Mutating a minibinder against UPF0102 protein A3J66_02850

The target was UPF0102 protein A3J66_02850 from Candidatus Magasanikbacteria.

Target sequence: MEKQLVGKRGEQAAALFLQQKGYEVVGMNYFVRGGEIDIIAWDLSGGEQTLCFVEVKTRKHQDGSAERATNYLKLKRIFRAARFYCVRERIDTSVTPIRFEHVSVCGAEAGGRFEISHYIIPVD

Starting binder sequence: DRIVLSEREFDVLLEVYEIVKRAKSRSTLRREFRRLFRRNGGSSSREARDYFRRVFRVLLRRFQ

Predicted complex (target, then binder):
């Protein structure tokens, strides 16, 4: 199975998961030079609208080894794309809350179960 | 916050996405979801069916 097709299925599932939680998806597969965001959405579930930049990771099965080093490089690309998006869409980050998030779509190879989970990425 | 789906339930979810993408009216959306649930309702867990209903209701509300 092509890597692109698997990732697209994961991103579609992630978008639906966010929508049912009260998010409004306003962009998918946003690309800039040196940056990429899988999903851009407004979290409308609370009283204050938060602009969320979401990374989607698709895996075939649970892996006990953490890939935190690769997450660092992906975070730099997400931050770059988020900055360009805010400038282009004229988002004033001094008054608009911004959040970075992760959706994991993980399934067992060959007929296993799929788990969709959602996390806020802490930014220190 | 998470949901666990069988492979078939995951395929149903992806079909929901495609239905929403191609639907041109609320009546078409309802018809396609009804057909999908009838075809897959007997093989889906209660948790998955409840999840699919939530997804459908949100998407239908926003279709207007």
């Amino acid at each position: 199975m092509e890597k692109q097709l698997v990732g697209k299925r994961g991103e579609q599932a992630a978008a639906l998961f966010l929508q049912q939680k009260g998010y409004e998806v306003v962009g998918m597969n946003y690309f800039v030079r040196g940056g990429e965001i899988d999903i851009i959405a407004w979290d409308l579930s609370g009283g204050e609208q938060t602009l969320c930049f979401v990374e989607v990771k698709t895996r075939k099965h649970q892996d006990g080894s953490a890939e935190r080093a690769t997450n660092y490089l992906k975070l730099k690309r997400i931050f770059r794309a988020a900055r360009f998006y805010c400038v282009r869409e004229r988002i004033d980050t001094s008054v608009t809350p911004i959040r970075f998030e992760h959706v994991s779509v993980c399934g067992a190879e060959a007929g296993g179960r799929f788990e969709i989970s959602h996390y806020i990425i802490p930014v220190d | 916050d998470r949901i666990v789906l069988s492979e078939r339930e995951f395929d149903v979810l992806l079909e929901v996405y495609e239905i929403v993408k191609r639907a041109k009216s609320r009546s078409t959306l309802r018809r396609e979801f009804r057909r999908l649930f009838r075809r897959n309702g007997g093989s889906s867990s209660r948790e998955a069916r409840d999840y699919f209903r939530r997804v459908f209701r949100v998407l239908l509300r926003r279709f207007q």

All structures and effects on binding described here came from computational predictions of the interface, and none was measured.

The first mutant, E7Y, was computed to be strongly unfavorable, so the starting binder remained the working design. E7, in the binder's first helix, had hydrogen bonded to the backbone of target G111 and G112 and rested against target F114. With tyrosine, the binder could not be placed reliably. A bulky ring may fit poorly beside this target loop.

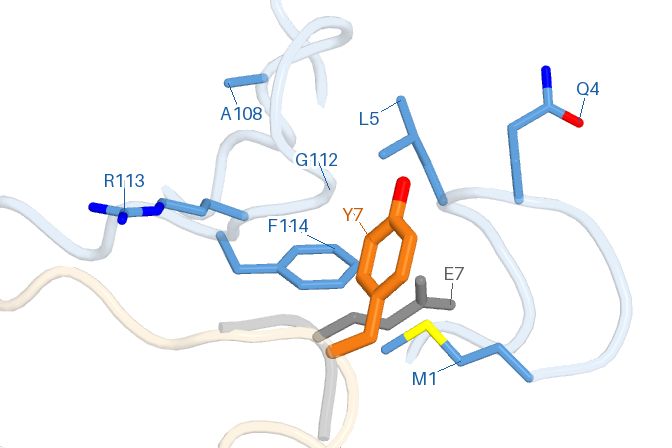
E7Y is shown near target G112, R113 and F114, with the old side chain in gray, the new one in orange and target residues in blue. These views use one predicted model apiece and draw its polar contacts as dashes; the text goes by what most predictions agree on, which may be fewer bonds.

Predicted binding was greatly reduced for R2T+I3F+L14W. In the binder's strand, R2 had formed a salt bridge with target E115, and I3 had packed against target F17 and I116. Binder L14, in the first helix, had touched target R9. No dependable pose emerged, and the loss of the charge pair could not be separated from the addition of two large rings.

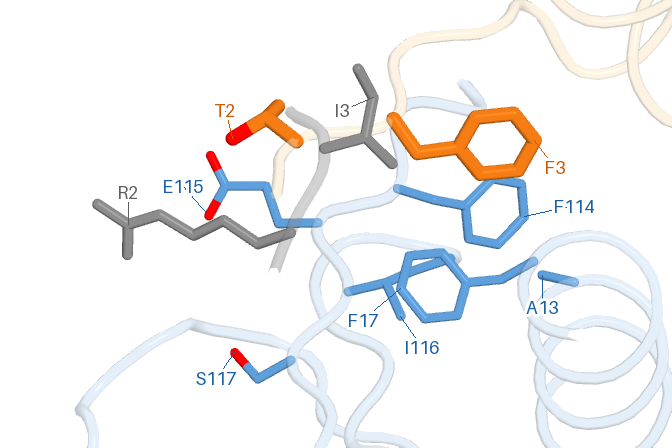
I3F and R2T are shown with target F17, E115, I116 and S117.

L5Y was expected to be a much weaker binder. Binder L5 had paired with target F114 through a main-chain hydrogen bond, which tyrosine could in principle also make. The binding mode nevertheless became uncertain, suggesting that the side chain mattered too, perhaps because its surroundings did not suit a hydroxyl group.

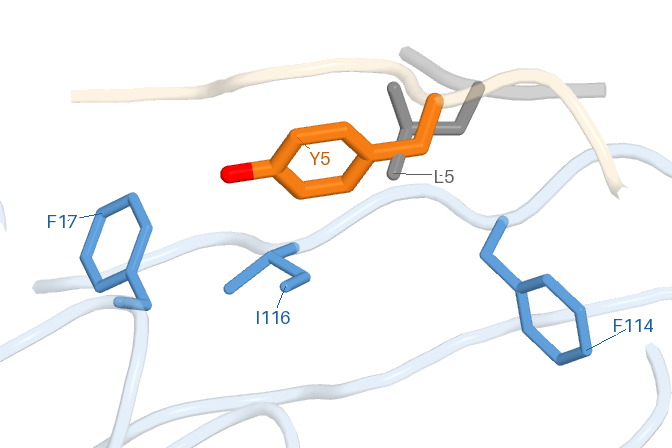
L5Y is shown beside target F17, F114 and I116.

L5S, at the same strand position, was heavily disfavored by the calculation. The backbone bond to target F114 could no longer be assessed, since the complex was not modelled with confidence. Serine is small and polar, and it may have left a gap where leucine had supplied nonpolar bulk.

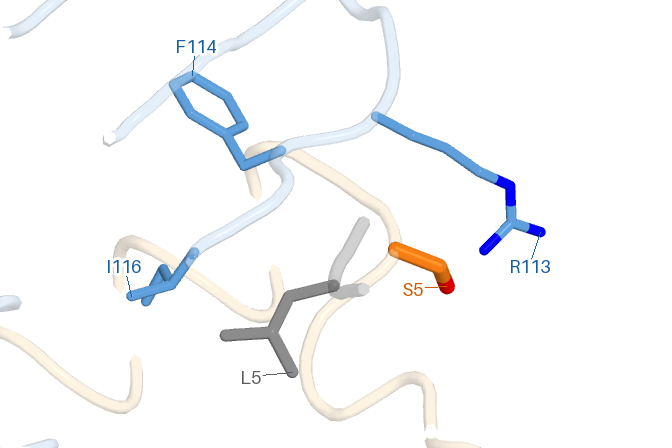
L5S is laid onto the working design's pose, near target R113, F114 and I116.

The mutation I3H was expected to reduce affinity sharply. Binder I3 had shared a backbone hydrogen bond with target I116 while lying against both that residue and target F17. The mutant had no well-defined position on the target. Histidine is flatter and more polar than isoleucine, and was probably a poor match for this hydrophobic patch.

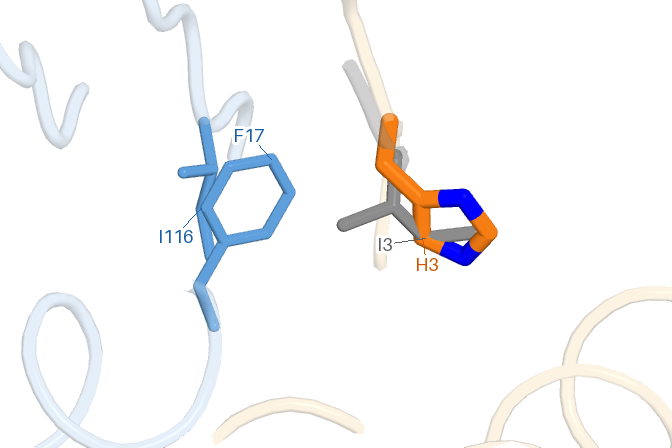
I3H is shown with target F17 and I116.

With V4Y, predicted binding was reduced. Binder V4 had sat against target R113 and E115, whose long side chains offer nonpolar stems beneath their charged tips. The tyrosine's contacts could not be trusted. Valine branches at its beta carbon and suits a strand, so a compact, branched shape may have served better here than a long aromatic one.

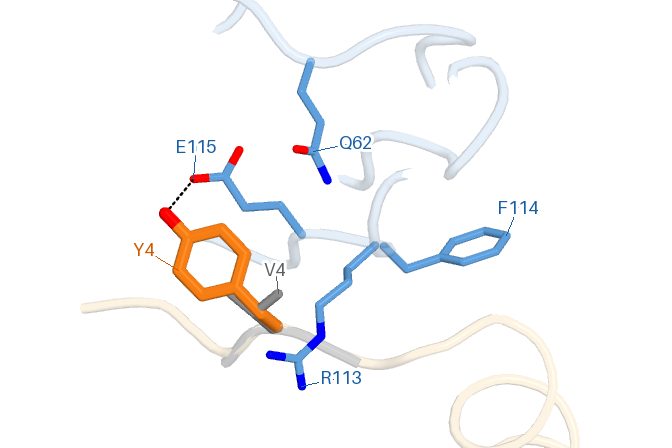
V4Y is shown among target Q62, R113, F114 and E115.

R62V, in the binder's third helix, was computed to be unfavorable. The arginine had hydrogen bonded to the backbone of target Y23 and leaned on target E24, whereas valine made no consistent contact with the target. The likely cause was that valine lacks both the reach and the side-chain hydrogen bond donors of arginine.

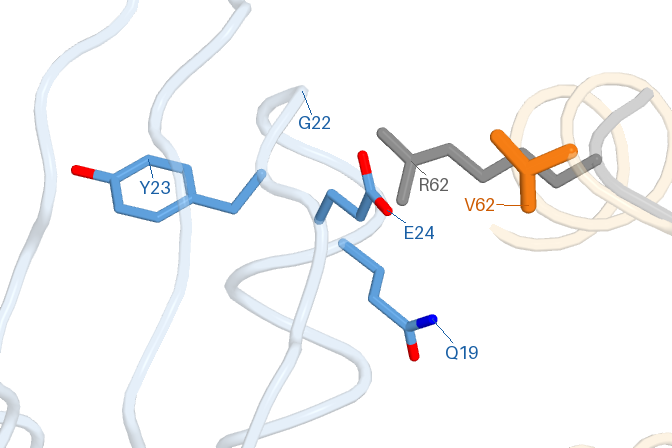
R62V is shown near target Q19, G22, Y23 and E24.

The calculation strongly disfavored Y51W+V55P+R62H. Binder Y51 had contacted target F17 and Q20, binder V55 had also met Q20, and binder R62 had reached target Y23 and E24. The altered binder found no convincing placement. Proline tends to disrupt a helix and histidine is shorter than arginine, but this mutant could not show how much each change cost.

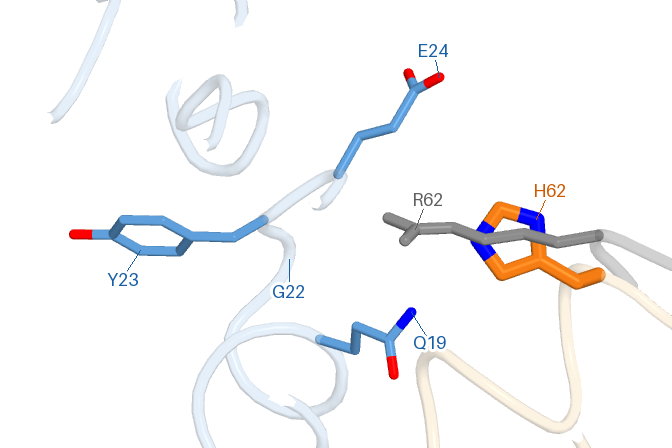
R62H is shown near target Q19, G22, Y23 and E24.

L5A brought a large drop in predicted binding. In place of the strand pairing between binder L5 and target F114, the model gave only an uncertain arrangement. Alanine adds no polar group, so simply removing most of the leucine was enough to do harm. Together with the serine and tyrosine results, this suggested a need for a sizeable, wholly nonpolar side chain.

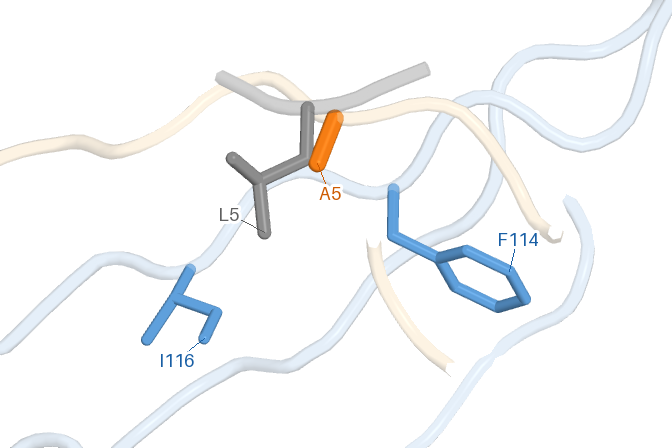
L5A is shown with target F114 and I116.

R2H+L5F+F10Y was expected to be a weaker binder. Binder H2 still touched target S117 but lost the arginine's salt bridge and packing with target E115. Binder F5 kept the backbone bond to target F114 and gained contact with target I116, which binder I3 stopped packing against. Binder Y10 met target A13, V105 and F114, as phenylalanine had. The missing charge pair and a hydroxyl in a nonpolar site were both plausible costs, although the combined result did not establish the effect of any one mutation.

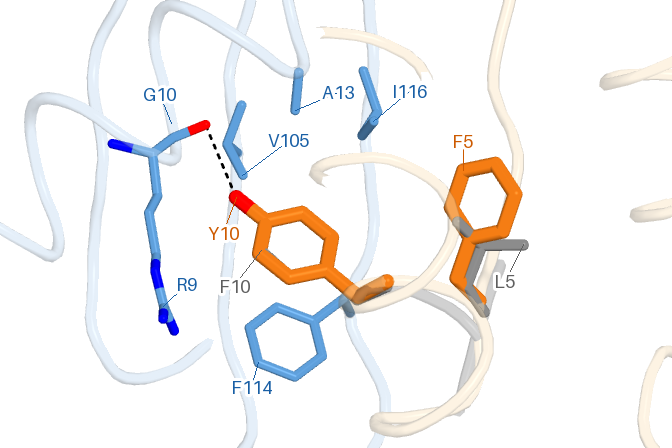
F10Y and L5F are shown with target A13, V105, F114 and I116.

For E18L+R54T+V58Q, the computed effect was very unfavorable. Binder E18 had only grazed target Q12, while binder R54 had hydrogen bonded to target Q20 and binder V58 had packed against it. Disturbing two partners of that glutamine may have mattered, but without a trustworthy pose the cause remained open.

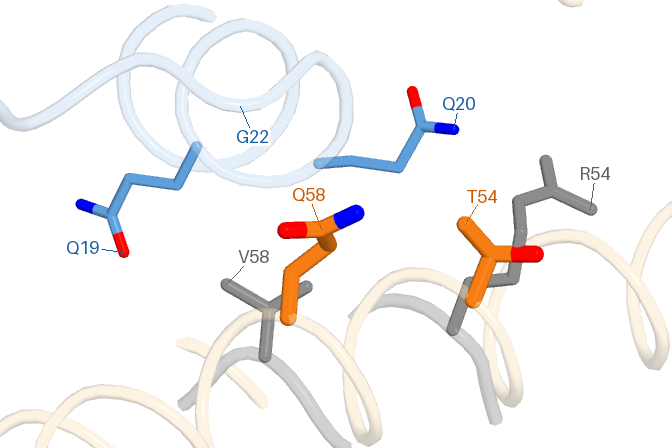
V58Q and R54T are shown beside target Q19, Q20 and G22.

Y51W alone left predicted binding about unchanged and was not kept. Like the tyrosine, binder W51 lay against target F17 and Q20, and it added a hydrogen bond to Q20. Elsewhere, binder E7 gained packing with target G112, and binder Y17 lost contact with target L16. The site evidently had room for a larger ring, but the extra hydrogen bond brought no net benefit.

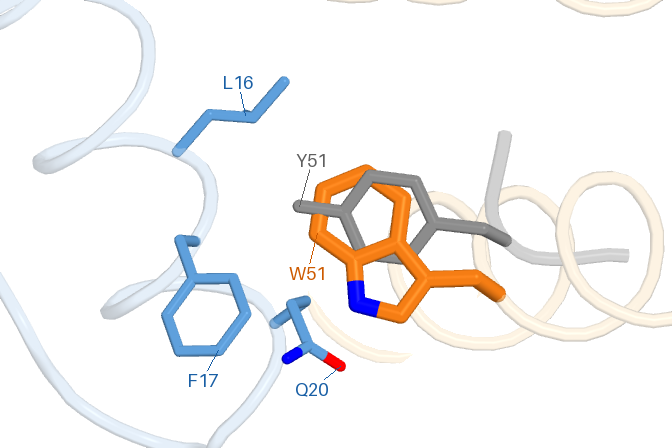
Y51W is shown with target L16, F17 and Q20.

F10R was computed to be roughly neutral, and the starting sequence stayed as the working design. Binder F10 had nestled against target A13, V105 and F114. Arginine kept contact with F114, touched target A110 and hydrogen bonded to the backbone of target E109, and the pose shifted. Among the changes, binder L13 left target A13 and L16, and binder L5 and L13 packed against target F114 as binder E7 ceased to. Arginine seemed to have traded one set of interactions for a comparable one.

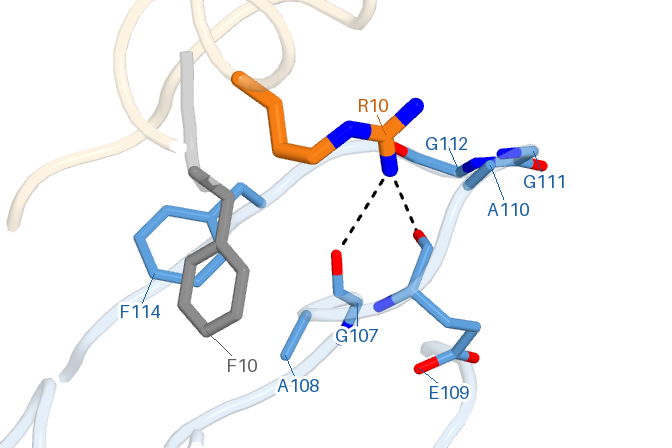
F10R is shown near target E109, A110, G111 and F114.

V4I+Y51F+V55T was expected to enhance affinity and became the working design. Binder I4 retained the contacts with target R113 and E115, and binder F51 those with target F17 and Q20. Binder T55 touched target L16 where valine had touched Q20, and binder Y17 lost its contact with target L16. Isoleucine preserves beta branching while adding nonpolar surface, and phenylalanine preserves the ring without a hydroxyl that needs a partner. Either might have helped, as might the threonine, but none was tested alone.

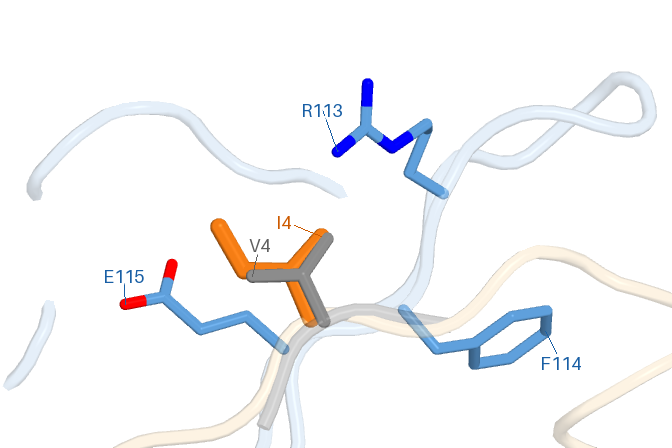
V4I is shown with target R113, F114 and E115.

On this new background, F10Y was disfavored by the calculation and was dropped. Both rings contacted target A13, V105 and F114, so the contacts alone did not explain the difference. Tyrosine may have paid a penalty for holding its hydroxyl against a nonpolar patch, whereas the flexible arginine tried earlier could reach a backbone partner.

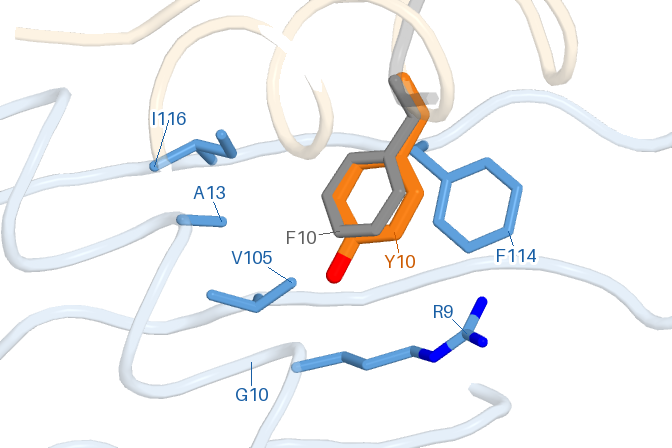
F10Y is shown among target R9, A13, V105 and F114.

Predicted binding was improved by L5F, which was carried forward. Binder F5 maintained the main-chain bond to target F114 and added packing against target I116. Binder I3 lost its packing with that residue, while binder F51 gained contact with target L16. Phenylalanine plausibly supplied the bulk that alanine and serine lacked, without the hydroxyl of tyrosine. The same mutation had been part of the unfavorable R2H+L5F+F10Y mutant, so a change can deserve a separate test after failing in combination.

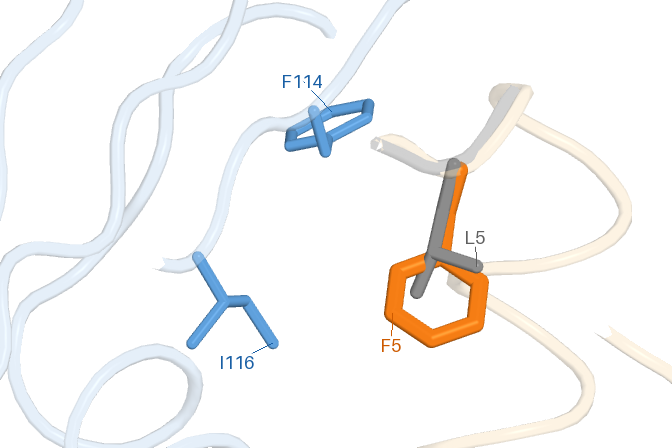
L5F is shown beside target F114 and I116.

L13A, in the first helix, was favored by the calculation and joined the working design. The binder's leucine had packed against target A13 and L16, whereas alanine only brushed L16. Binder I3 regained its packing with target I116, and binder R62 lost a hydrogen bond to target Q19. These contacts did not clearly account for the gain, though a smaller side chain may have let neighboring parts of the interface settle better.

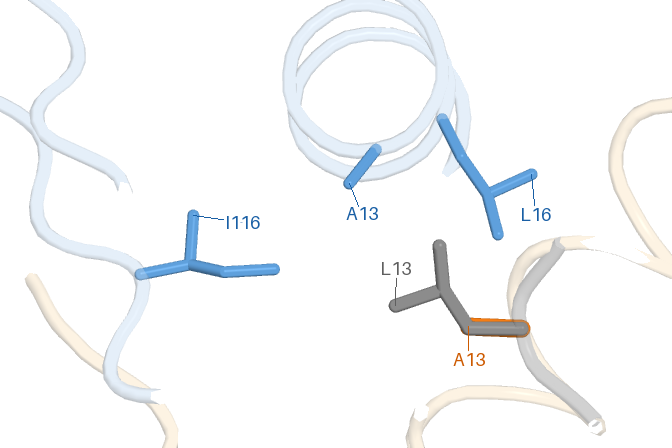
L13A is shown with target A13, L16 and I116.

The best design overall carried V4I+L5F+L13A+Y51F+V55T. Its interface was modelled with confidence, and it was expected to be a much stronger binder than the starting design.

Final binder sequence: DRIIFSEREFDVALEVYEIVKRAKSRSTLRREFRRLFRRNGGSSSREARDFFRRTFRVLLRRFQ

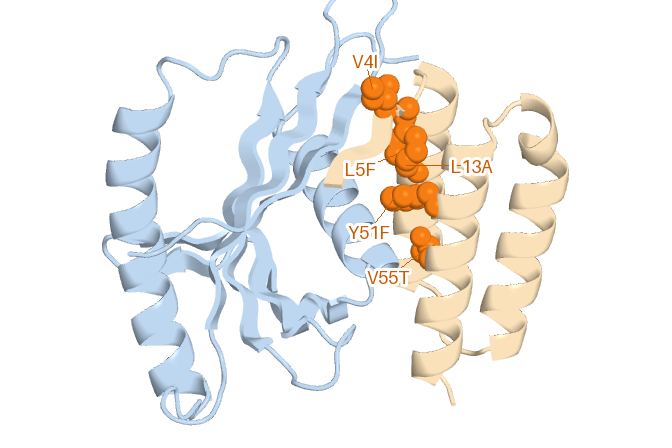
The whole final complex is shown with the target in pale blue, the binder in pale orange and the side chains that differ from the start as orange spheres.

Taken together, the predictions favored a binder whose strand paired with the backbone of target F114, I116 and H118. Along that binder strand, the preferred side chains were isoleucine at position 3, a branched aliphatic residue at 4 and a large nonpolar residue at 5, where phenylalanine did best. Binder D1 and R2 supplied salt bridges to target K21 and E115, although neither was tested alone.

In the binder's first helix, the calculations favored keeping E7, placing F10 against target A13, V105 and F114, and using the smaller alanine at position 13. Arginine was tolerated at position 10, with a shifted pose. In the third helix, the favored design had an aromatic ring at 51 against target L16, F17 and Q20, binder R54 bonded to target Q20, and the long binder R62 reaching the backbone of target G22 and Y23.

The predictions argued against small or hydroxyl-bearing residues at binder position 5, histidine at 3, tyrosine at 4, 7 or 10, and valine at 62. Proline in the third helix and the replacement of binder R2, R54 or V58 also looked risky, though that evidence came only from combined mutations.